Researcher: The target is aminodeoxychorismate lyase from Pseudomonadota, with this sequence: MPGSSQPPPGAGLAHPVWVNGRAAGEVSALERGLHFGDGLFETIACVGGRARFLPLHLRRLAAGCARLGLAAPDEAILRAEVRQLAAQAARAIIKVLLTRGAAASRGYALSGAEAPTRICLRYAWPPEDPEPAREGVRVRIAALRLGENPALAGLKHCNRLEQVLARREWTDSGIAEALMFSSSGALICGTMSNVFLVRDGKLYTPRVDRCGVAGIMRQVVLAAAADLGLAAEERVLDRGDLEAAGELFLTNALIGIRPVRELEGRALSPGALTRRLQERVAPLLEARVPLPEEAGGA

The starting design is a 78-residue minibinder: MLTEDERIKIIVKLFGESKEVLDFLFEIRKKGEEPTEEEQKKLSEIIKEAEEEGFEFDGPQDALDEIYLYALFARRER

Predicted complex (target, then binder):
């Protein structure tokens, strides 16, 4: 089956969808994911048939499962499903969605009879325009404020209505992202990204211990900064810190590092630290190195 | 099967303070060209050490990707 077939599209869907390892386009109307957002998800970039940062995605999913008391899927099964879907295209986005499953009864309480639902689906991912990474993007600030709840902070959980509402604040195709502040006035993230700022030769990123998502590329950038000997700090940042920054950039697992060239009309330029980090992480974003194959290799 | 935390601890044990190993793996990936015989031998030795500690890889490309990723994280955890 692997490499020679595709999962059929679900009922009328344009994208291959697997539910619990089988081609399907439907889930129960009693899904707790639908009713309560009772689940987690991962968005995985795949290039050349290989899933970018797959171990980090699996680690984050498992940690999220532990925090929500949700049974984690077998890692080997999930890895195989992601690889099988990714192998069908030169570039793909694989979304993994894991929910607590269909509810046995009304209400928030768990009966103990719920069987988790695992969904893997593939989206087309066209080749990227290099200009956003080279020249930077224009960014605004969202009016909507993120609620703070340390019990949920850092999780990529299915309760994304705040991001949906923030995204509705603009229609200008020239604006790539909006930065979001928390209810207490802390800078947190973009709608689909983490944010970093550079000031006085030092790298900063907002803490995500009260709200926000602990991004995969955010982790990679912090590790790359440590490898380069760059001073870096996770901290509570506010509008003043944002206004004082000499460089800004956005991260997520798909875009890598994307500089900000304009924030609310204020001009910025990709800076030296942003460039150094882009160069250090670029090989991690590439698909393959030509290696001699080993005898007996899979 | 090793958990991700166990994988990180092994890489820290084997390579955690070795900037030389991290730089070698980075240069192999950055170059993007077929490794020389000497580079291939060194890469094979690195892979073998990880496999002896319980890593399971899906081919040498998988090994290169995972070892480099975990070695990068080992430097942050110092």
């Amino acid at each position: 089956m692997p490499g020679s077939s595709q999962p059929p599209p679900g009922a009328g869907l344009a994208h291959p969808v697997w539910v619990n390892g089988r081609a399907a386009g439907e889930v129960s109307a009693l899904e707790r994911g639908l009713h309560f957002g009772d689940g987690l998800f991962e968005t995985i970039a795949c290039v050349g048939g290989r899933a970018r940062f797959l171990p980090l995605h699996l680690r984050r999913l498992a940690a999220g499962c532990a925090r929500l008391g949700l049974a984690a899927p077998d890692e080997a099964i999930l890895r195989a499903e992601v690889r099988q879907l990714a192998a069908q295209a030169a570039r793909a986005i694989i979304k993994v969605l894991l929910t607590r499953g269909a509810a046995a009864s009304r209400g928030y309480a768990l009966s103990g009879a719920e069987a988790p639902t695992r969904i893997c689906l593939r989206y087309a991912w066209p080749p990227e325009d290099p200009e956003p990474a080279r020249e930077g993007v224009r960014v605004r600030i969202a009016a909507l404020r993120l609620g703070e709840n340390p019990a949920l902070a850092g999780l990529k959980h299915c309760n994304r209505l705040e991001q949906v509402l923030a995204r509705r604040e603009w229609t200008d195709s020239g604006i790539a992202e909006a930065l979001m502040f928390s209810s207490s006035g802390a800078l947190i993230c973009g709608t689909m990204s983490n944010v970093f700022l550079v000031r006085d030769g030092k790298l900063y990123t907002p803490r995500v211990d009260r709200c926000g998502v602990a991004g995969i590329m955010r982790q990679v950038v912090l590790a790359a900064a440590a490898d380069l000997g760059l001073a870096a700090e996770e901290r509570v940042l506010d509008r003043g810190d944002l206004e004082a920054a000499g460089e800004l950039f956005l991260t997520n697992a798909l875009i890598g590092i994307r500089p900000v060239r304009e924030l609310e009309g204020r001009a910025l330029s990709p800076g030296a630290l942003t460039r150094r980090l882009q160069e250090r992480v670029a090989p991690l974003l590439e698909a393959r190195v030509p290696l001699p194959e080993e005898a007996g290799g899979a | 099967m090793l958990t991700e935390d166990e994988r990180i601890k092994i890489i820290v044990k084997l390579f955690g303070e070795s900037k030389e190993v991290l730089d070698f793996l980075f240069e192999i990936r950055k170059k993007g060209e077929e490794p020389t015989e000497e580079e291939q031998k060194k890469l094979s030795e690195i892979i073998k050490e990880a496999e002896e500690e319980g890593f399971e890889f899906d081919g040498p490309q998988d090994a290169l990707d995972e070892i480099y990723l975990y070695a990068l994280f080992a430097r942050r955890e110092r």

Where does it sit?

Modeller: All structures and binding changes here are computed, not measured. The binder's fourth helix lies across a largely nonpolar patch formed by target Phe53, Pro55, Leu56, Ala223 and Leu284. Around it are the target's charged Arg50, Arg59, Arg79, Arg83 and Asp227. Binder helix 1 meets Arg59, while helix 2 rests against target Pro283.

Researcher: The first round puts tryptophan in place of Asp5 and glutamine in place of Ile8, both in helix 1. What happens?

Modeller: Predicted binding is about the same, so the starting design remains the current lead. Asp5's salt bridge to target Arg59 disappears, and tryptophan finds no stable partner. Gln8 hydrogen-bonds to that arginine where isoleucine only rested against it, which may offset the loss.

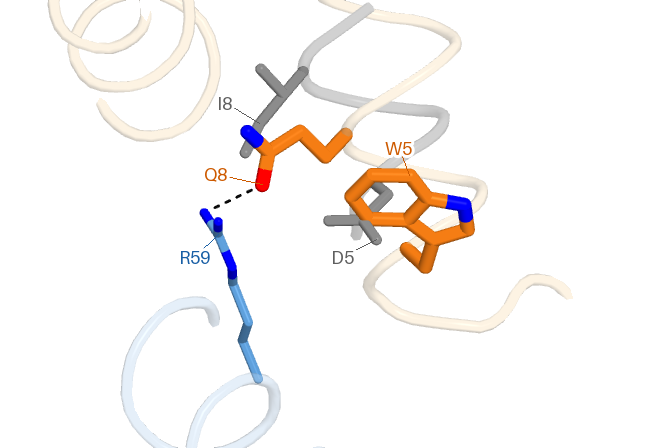
Tryptophan in place of Asp5 and glutamine in place of Ile8 near target Arg59, with old side chains gray, new ones orange and target residues blue. Here and below, any dashes link polar atoms that lie close in one sampled model; some don't hold up in repeat predictions, and the text doesn't count them.

Researcher: What about glutamate in place of both Asp58, in a loop, and Asp62, in helix 4?

Modeller: Expected affinity hardly moves, and neither is kept. Glu58 preserves the salt bridge to target Arg83, but Glu62 only grazes target Arg50 and Arg83, both of which Asp62 bridges. Keeping a charge does not guarantee keeping its contacts.

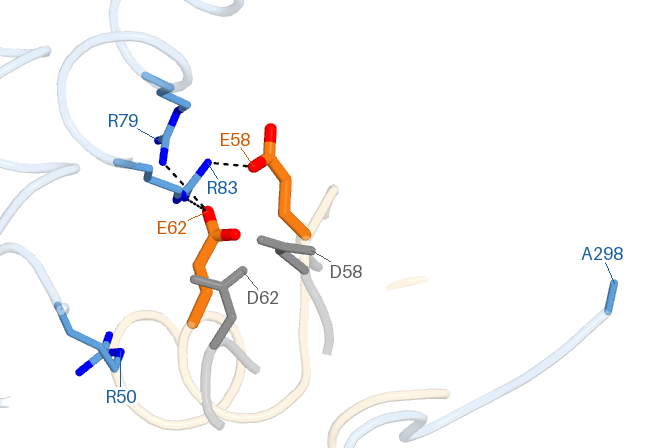
Glutamate in place of Asp58 and Asp62, with target Arg50, Arg79 and Arg83.

Researcher: And tyrosine in place of Leu22, in helix 2?

Modeller: It ties with the current lead in silico and is set aside. The larger side chain still touches target Asp227 and also reaches Arg280, but the extra contact brings no evident benefit.

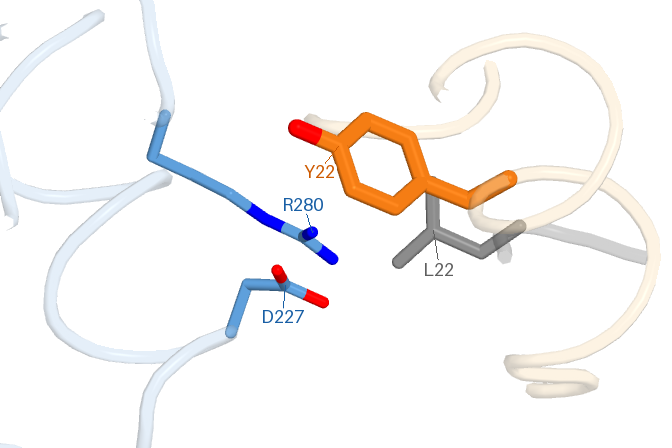
Tyrosine in place of Leu22, beside target Asp227 and Arg280.

Researcher: How does phenylalanine in place of Ile8 fare?

Modeller: It is predicted to boost binding, and this variant becomes the current lead. Like isoleucine, the ring lies against target Arg59, and a flat aromatic face plausibly suits arginine's planar end better. Binder Tyr70 now touches Arg59 as well, and binder Glu4 gains a backbone hydrogen bond with target Glu75.

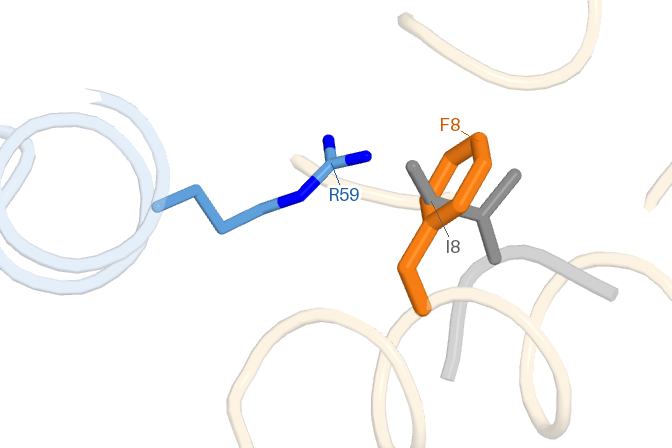
Phenylalanine in place of Ile8, beside target Arg59.

Researcher: The next round has alanine in place of Glu4 and valine in place of Lys30.

Modeller: Predicted binding holds level, and the pair is not adopted. In helix 1, Ala4 gives up a salt bridge to target Arg79 but also removes a negative charge near target Glu75, so the effects may cancel. In helix 2, Val30 touches target Pro283 as lysine does.

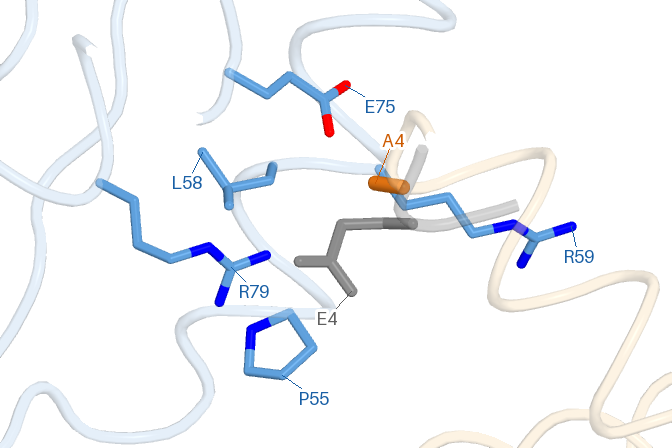
Alanine in place of Glu4, with target Leu58, Arg59, Glu75 and Arg79.

Researcher: What comes of tryptophan in place of Arg29, in helix 2, with methionine in place of Arg76, in helix 4?

Modeller: Affinity is expected to stay much the same, so the current lead stands. Arg29 hydrogen-bonds to the target backbone at Pro283; tryptophan bonds at Glu286 instead and spreads over Ala282, Pro283 and Arg288. Met76 loses the salt bridge to target Glu234 but stays against Leu222 and Ala223 and adds Ala226. Broader packing may simply balance what is lost.

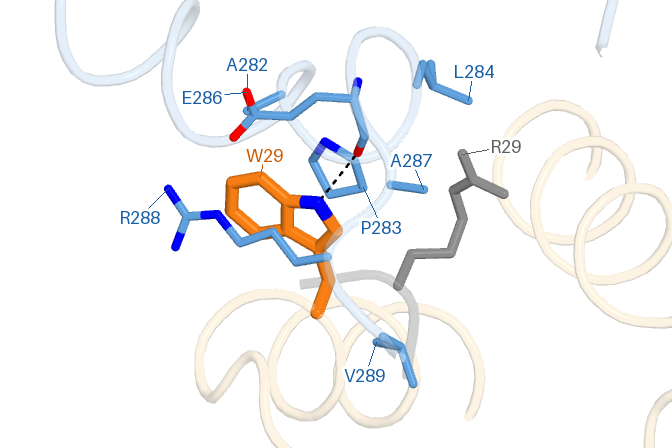
Tryptophan in place of Arg29, with target Ala282, Pro283, Glu286 and Arg288.

Researcher: And glutamine in place of Ile28, also in helix 2?

Modeller: That variant is predicted to bind worse and is dropped. Isoleucine only brushes target Val289, and glutamine makes no lasting target contact. Binder Leu64 also loses its contact with Val289, so Ile28 may supply nonpolar support within the binder that a polar amide cannot.

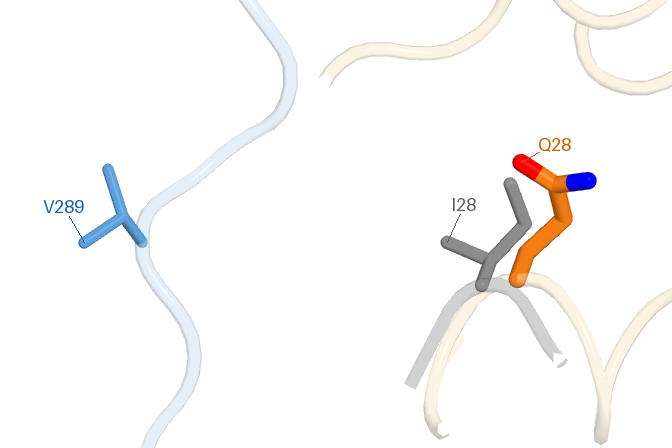
Glutamine in place of Ile28, near target Val289.

Researcher: What does phenylalanine in place of Leu64 do?

Modeller: It underperforms in silico, so leucine stays. Either side chain at this helix 4 position touches target Val289, and the contacts do not explain the difference. The rigid ring may fit the space less comfortably.

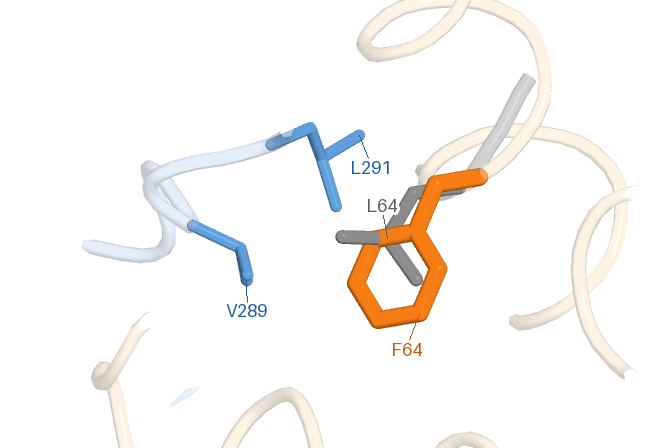
Phenylalanine in place of Leu64, with target Val289 and Leu291.

Researcher: Next are methionine in place of Phe8 and aspartate in place of the loop residue Glu34.

Modeller: Together they are expected to reduce affinity, and both are discarded. Met8 still meets target Arg59, but binder Tyr70 no longer does. Asp34 touches target Pro290 where glutamate touches Pro292. Losing the ring is a plausible cause, though this round cannot separate the mutations.

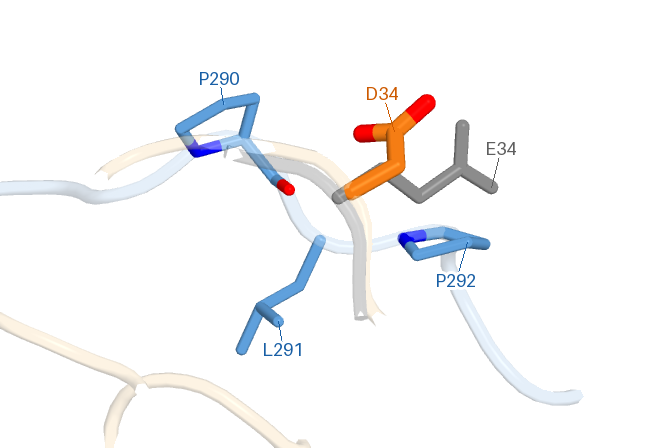
Aspartate in place of Glu34, with target Pro290, Leu291 and Pro292.

Researcher: And valine in place of Phe8, by itself?

Modeller: It is predicted to diminish binding, so Phe8 stays. The short side chain scarcely reaches target Arg59. Binder Tyr70 loses that arginine, and binder Glu4 loses its backbone hydrogen bond with target Glu75. Both contacts arrived with Phe8, which suggests that the ring also helps position its neighbours.

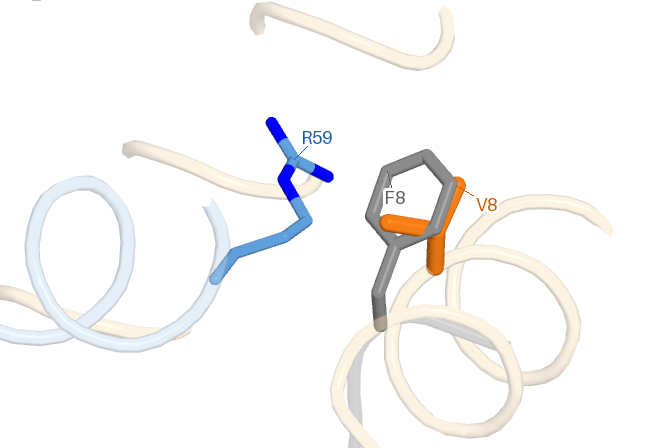
Valine in place of Phe8, near target Arg59.

Researcher: How about tyrosine in place of Asp5?

Modeller: This underperforms the current lead in silico and is not kept. The salt bridge to target Arg59 goes, tyrosine makes no consistent contact in return, and binder Glu4 and Tyr70 both lose touch with the arginine. The acid probably helps hold Arg59 in position. Tryptophan was tolerated here earlier, but it came with Gln8, which offered Arg59 another polar partner.

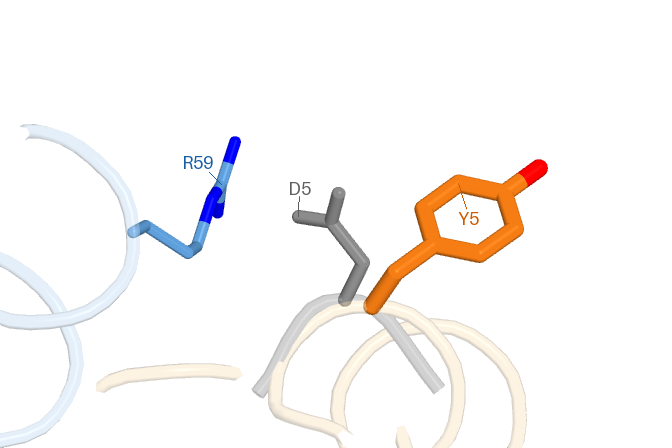
Tyrosine in place of Asp5, near target Arg59.

Researcher: What happens with isoleucine in place of Phe73, in helix 4?

Modeller: The design is predicted to bind far better and becomes the current lead. Isoleucine retains the ring's contacts with target Leu56, Gln219 and Val220, giving up Ala223. Nearby, binder Tyr70 reaches target Leu56 and binder Glu77 forms a salt bridge with target Arg59, although binder Glu66 loses its bridges to target Arg79 and Arg83. A compact, branched side chain may let this end of the helix settle more snugly.

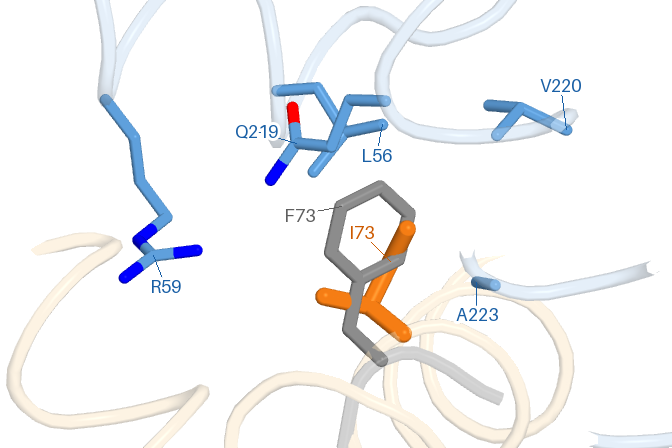
Isoleucine in place of Phe73, with target Leu56, Arg59, Gln219, Val220 and Ala223.

Researcher: And phenylalanine in place of Tyr70, one turn away?

Modeller: Predicted binding is essentially unchanged, so the current lead keeps tyrosine. Both rings lie against target Pro55, Leu56 and Arg59, suggesting that the hydroxyl contributes little.

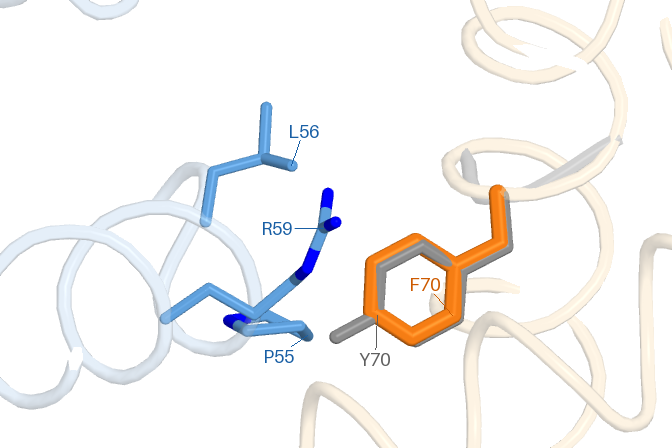
Phenylalanine in place of Tyr70, with target Pro55, Leu56 and Arg59.

Researcher: What about phenylalanine in place of Pro60, at the start of helix 4?

Modeller: It performs comparably in silico and is not carried forward. Proline touches target Glu294, whereas phenylalanine touches Leu291 and Ala295. These lie in the target's tail, which may be too mobile to reward a larger side chain.

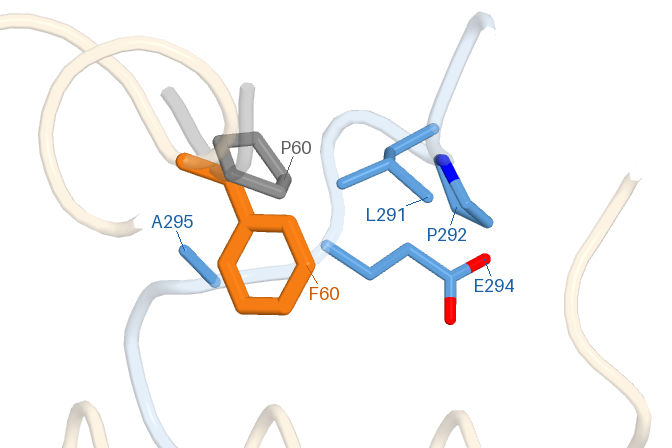
Phenylalanine in place of Pro60, with target Leu291, Glu294 and Ala295.

Researcher: Another round combines leucine in place of Tyr68 with phenylalanine in place of Tyr70. How does it compare?

Modeller: The pair is expected to enhance affinity, and both mutations enter the current lead. These helix 4 positions keep their target partners: Leu284 for Leu68, and Pro55, Leu56 and Arg59 for Phe70. Since Phe70 alone was neutral, Leu68 appears to make the difference, at least in its company. Binder Phe26 now also reaches Leu284, perhaps because the smaller leucine leaves it room.

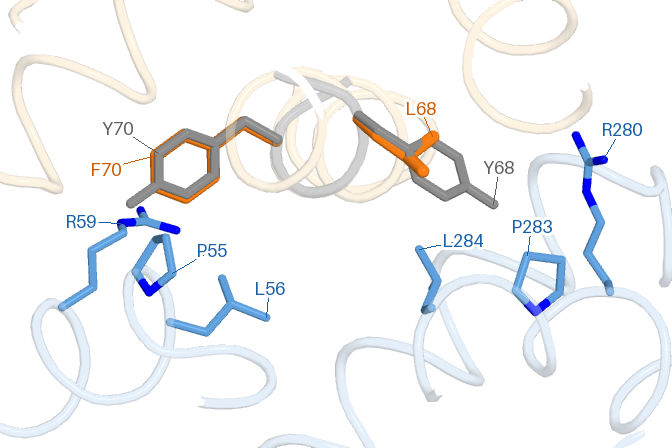
Leucine in place of Tyr68 and phenylalanine in place of Tyr70, with target Pro55, Leu56, Arg59 and Leu284.

Researcher: And arginine in place of Leu72, in the same helix?

Modeller: It is predicted to diminish binding sharply and is rejected. Leucine rests against target Ala223 and Asp227. Arginine forms a salt bridge with Asp227, but leaves Ala223 and brings its positive charge close to target Arg280. Binder Lys19 also loses its own bridge to Asp227. The likely net effect is one salt bridge traded for another, with added repulsion and poorer nonpolar packing.

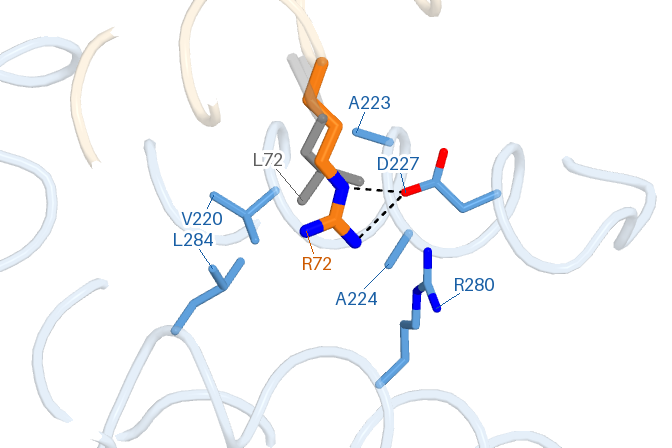
Arginine in place of Leu72, with target Ala223, Asp227 and Arg280.

Researcher: Which design comes out best overall?

Modeller: The one with phenylalanine in place of Ile8, leucine in place of Tyr68, phenylalanine in place of Tyr70 and isoleucine in place of Phe73. It has a confidently modelled interface and is predicted to bind far better than the starting design.

Its sequence is: MLTEDERFKIIVKLFGESKEVLDFLFEIRKKGEEPTEEEQKKLSEIIKEAEEEGFEFDGPQDALDEILLFALIARRER

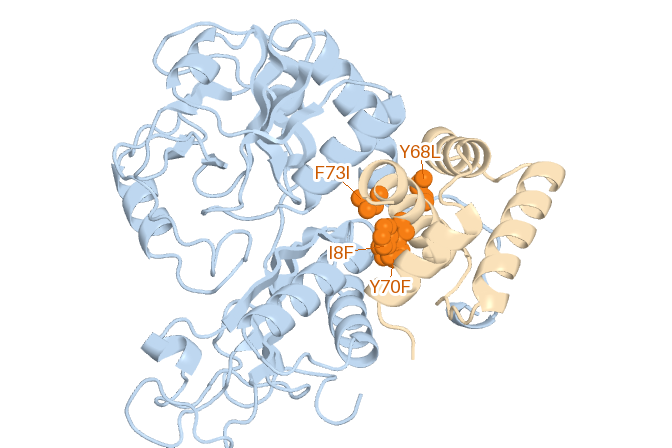
The whole final complex, with the target pale blue, the binder pale orange and side chains that differ from the start as orange spheres.

Researcher: So what does this target want from a binder?

Modeller: The predictions favor medium-sized aliphatic side chains along helix 4: Leu68 against target Leu284, Leu72 against target Ala223, and Ile73 against target Leu56 and Val220. Binder Leu69, never varied, covers target Phe53, Pro55 and Leu56, while position 70 accepts either tyrosine or phenylalanine.

Around target Arg59, they favor an aromatic ring at binder position 8 and an acid at position 5. Binder Asp58, Asp62 and Asp65 supply further salt bridges to the target's Arg50 and Arg83 patch. The mutations tried at binder positions 4, 22, 29, 30, 58, 60, 62 and 76, most of them in pairs, make little predicted difference.

The predictions argue against arginine at 72, valine at 8, glutamine at 28, and removing Asp5 without another polar partner for Arg59. They also prefer aliphatic side chains to the rings tried at 64, 68 and 73, where fit seems to count for more than size.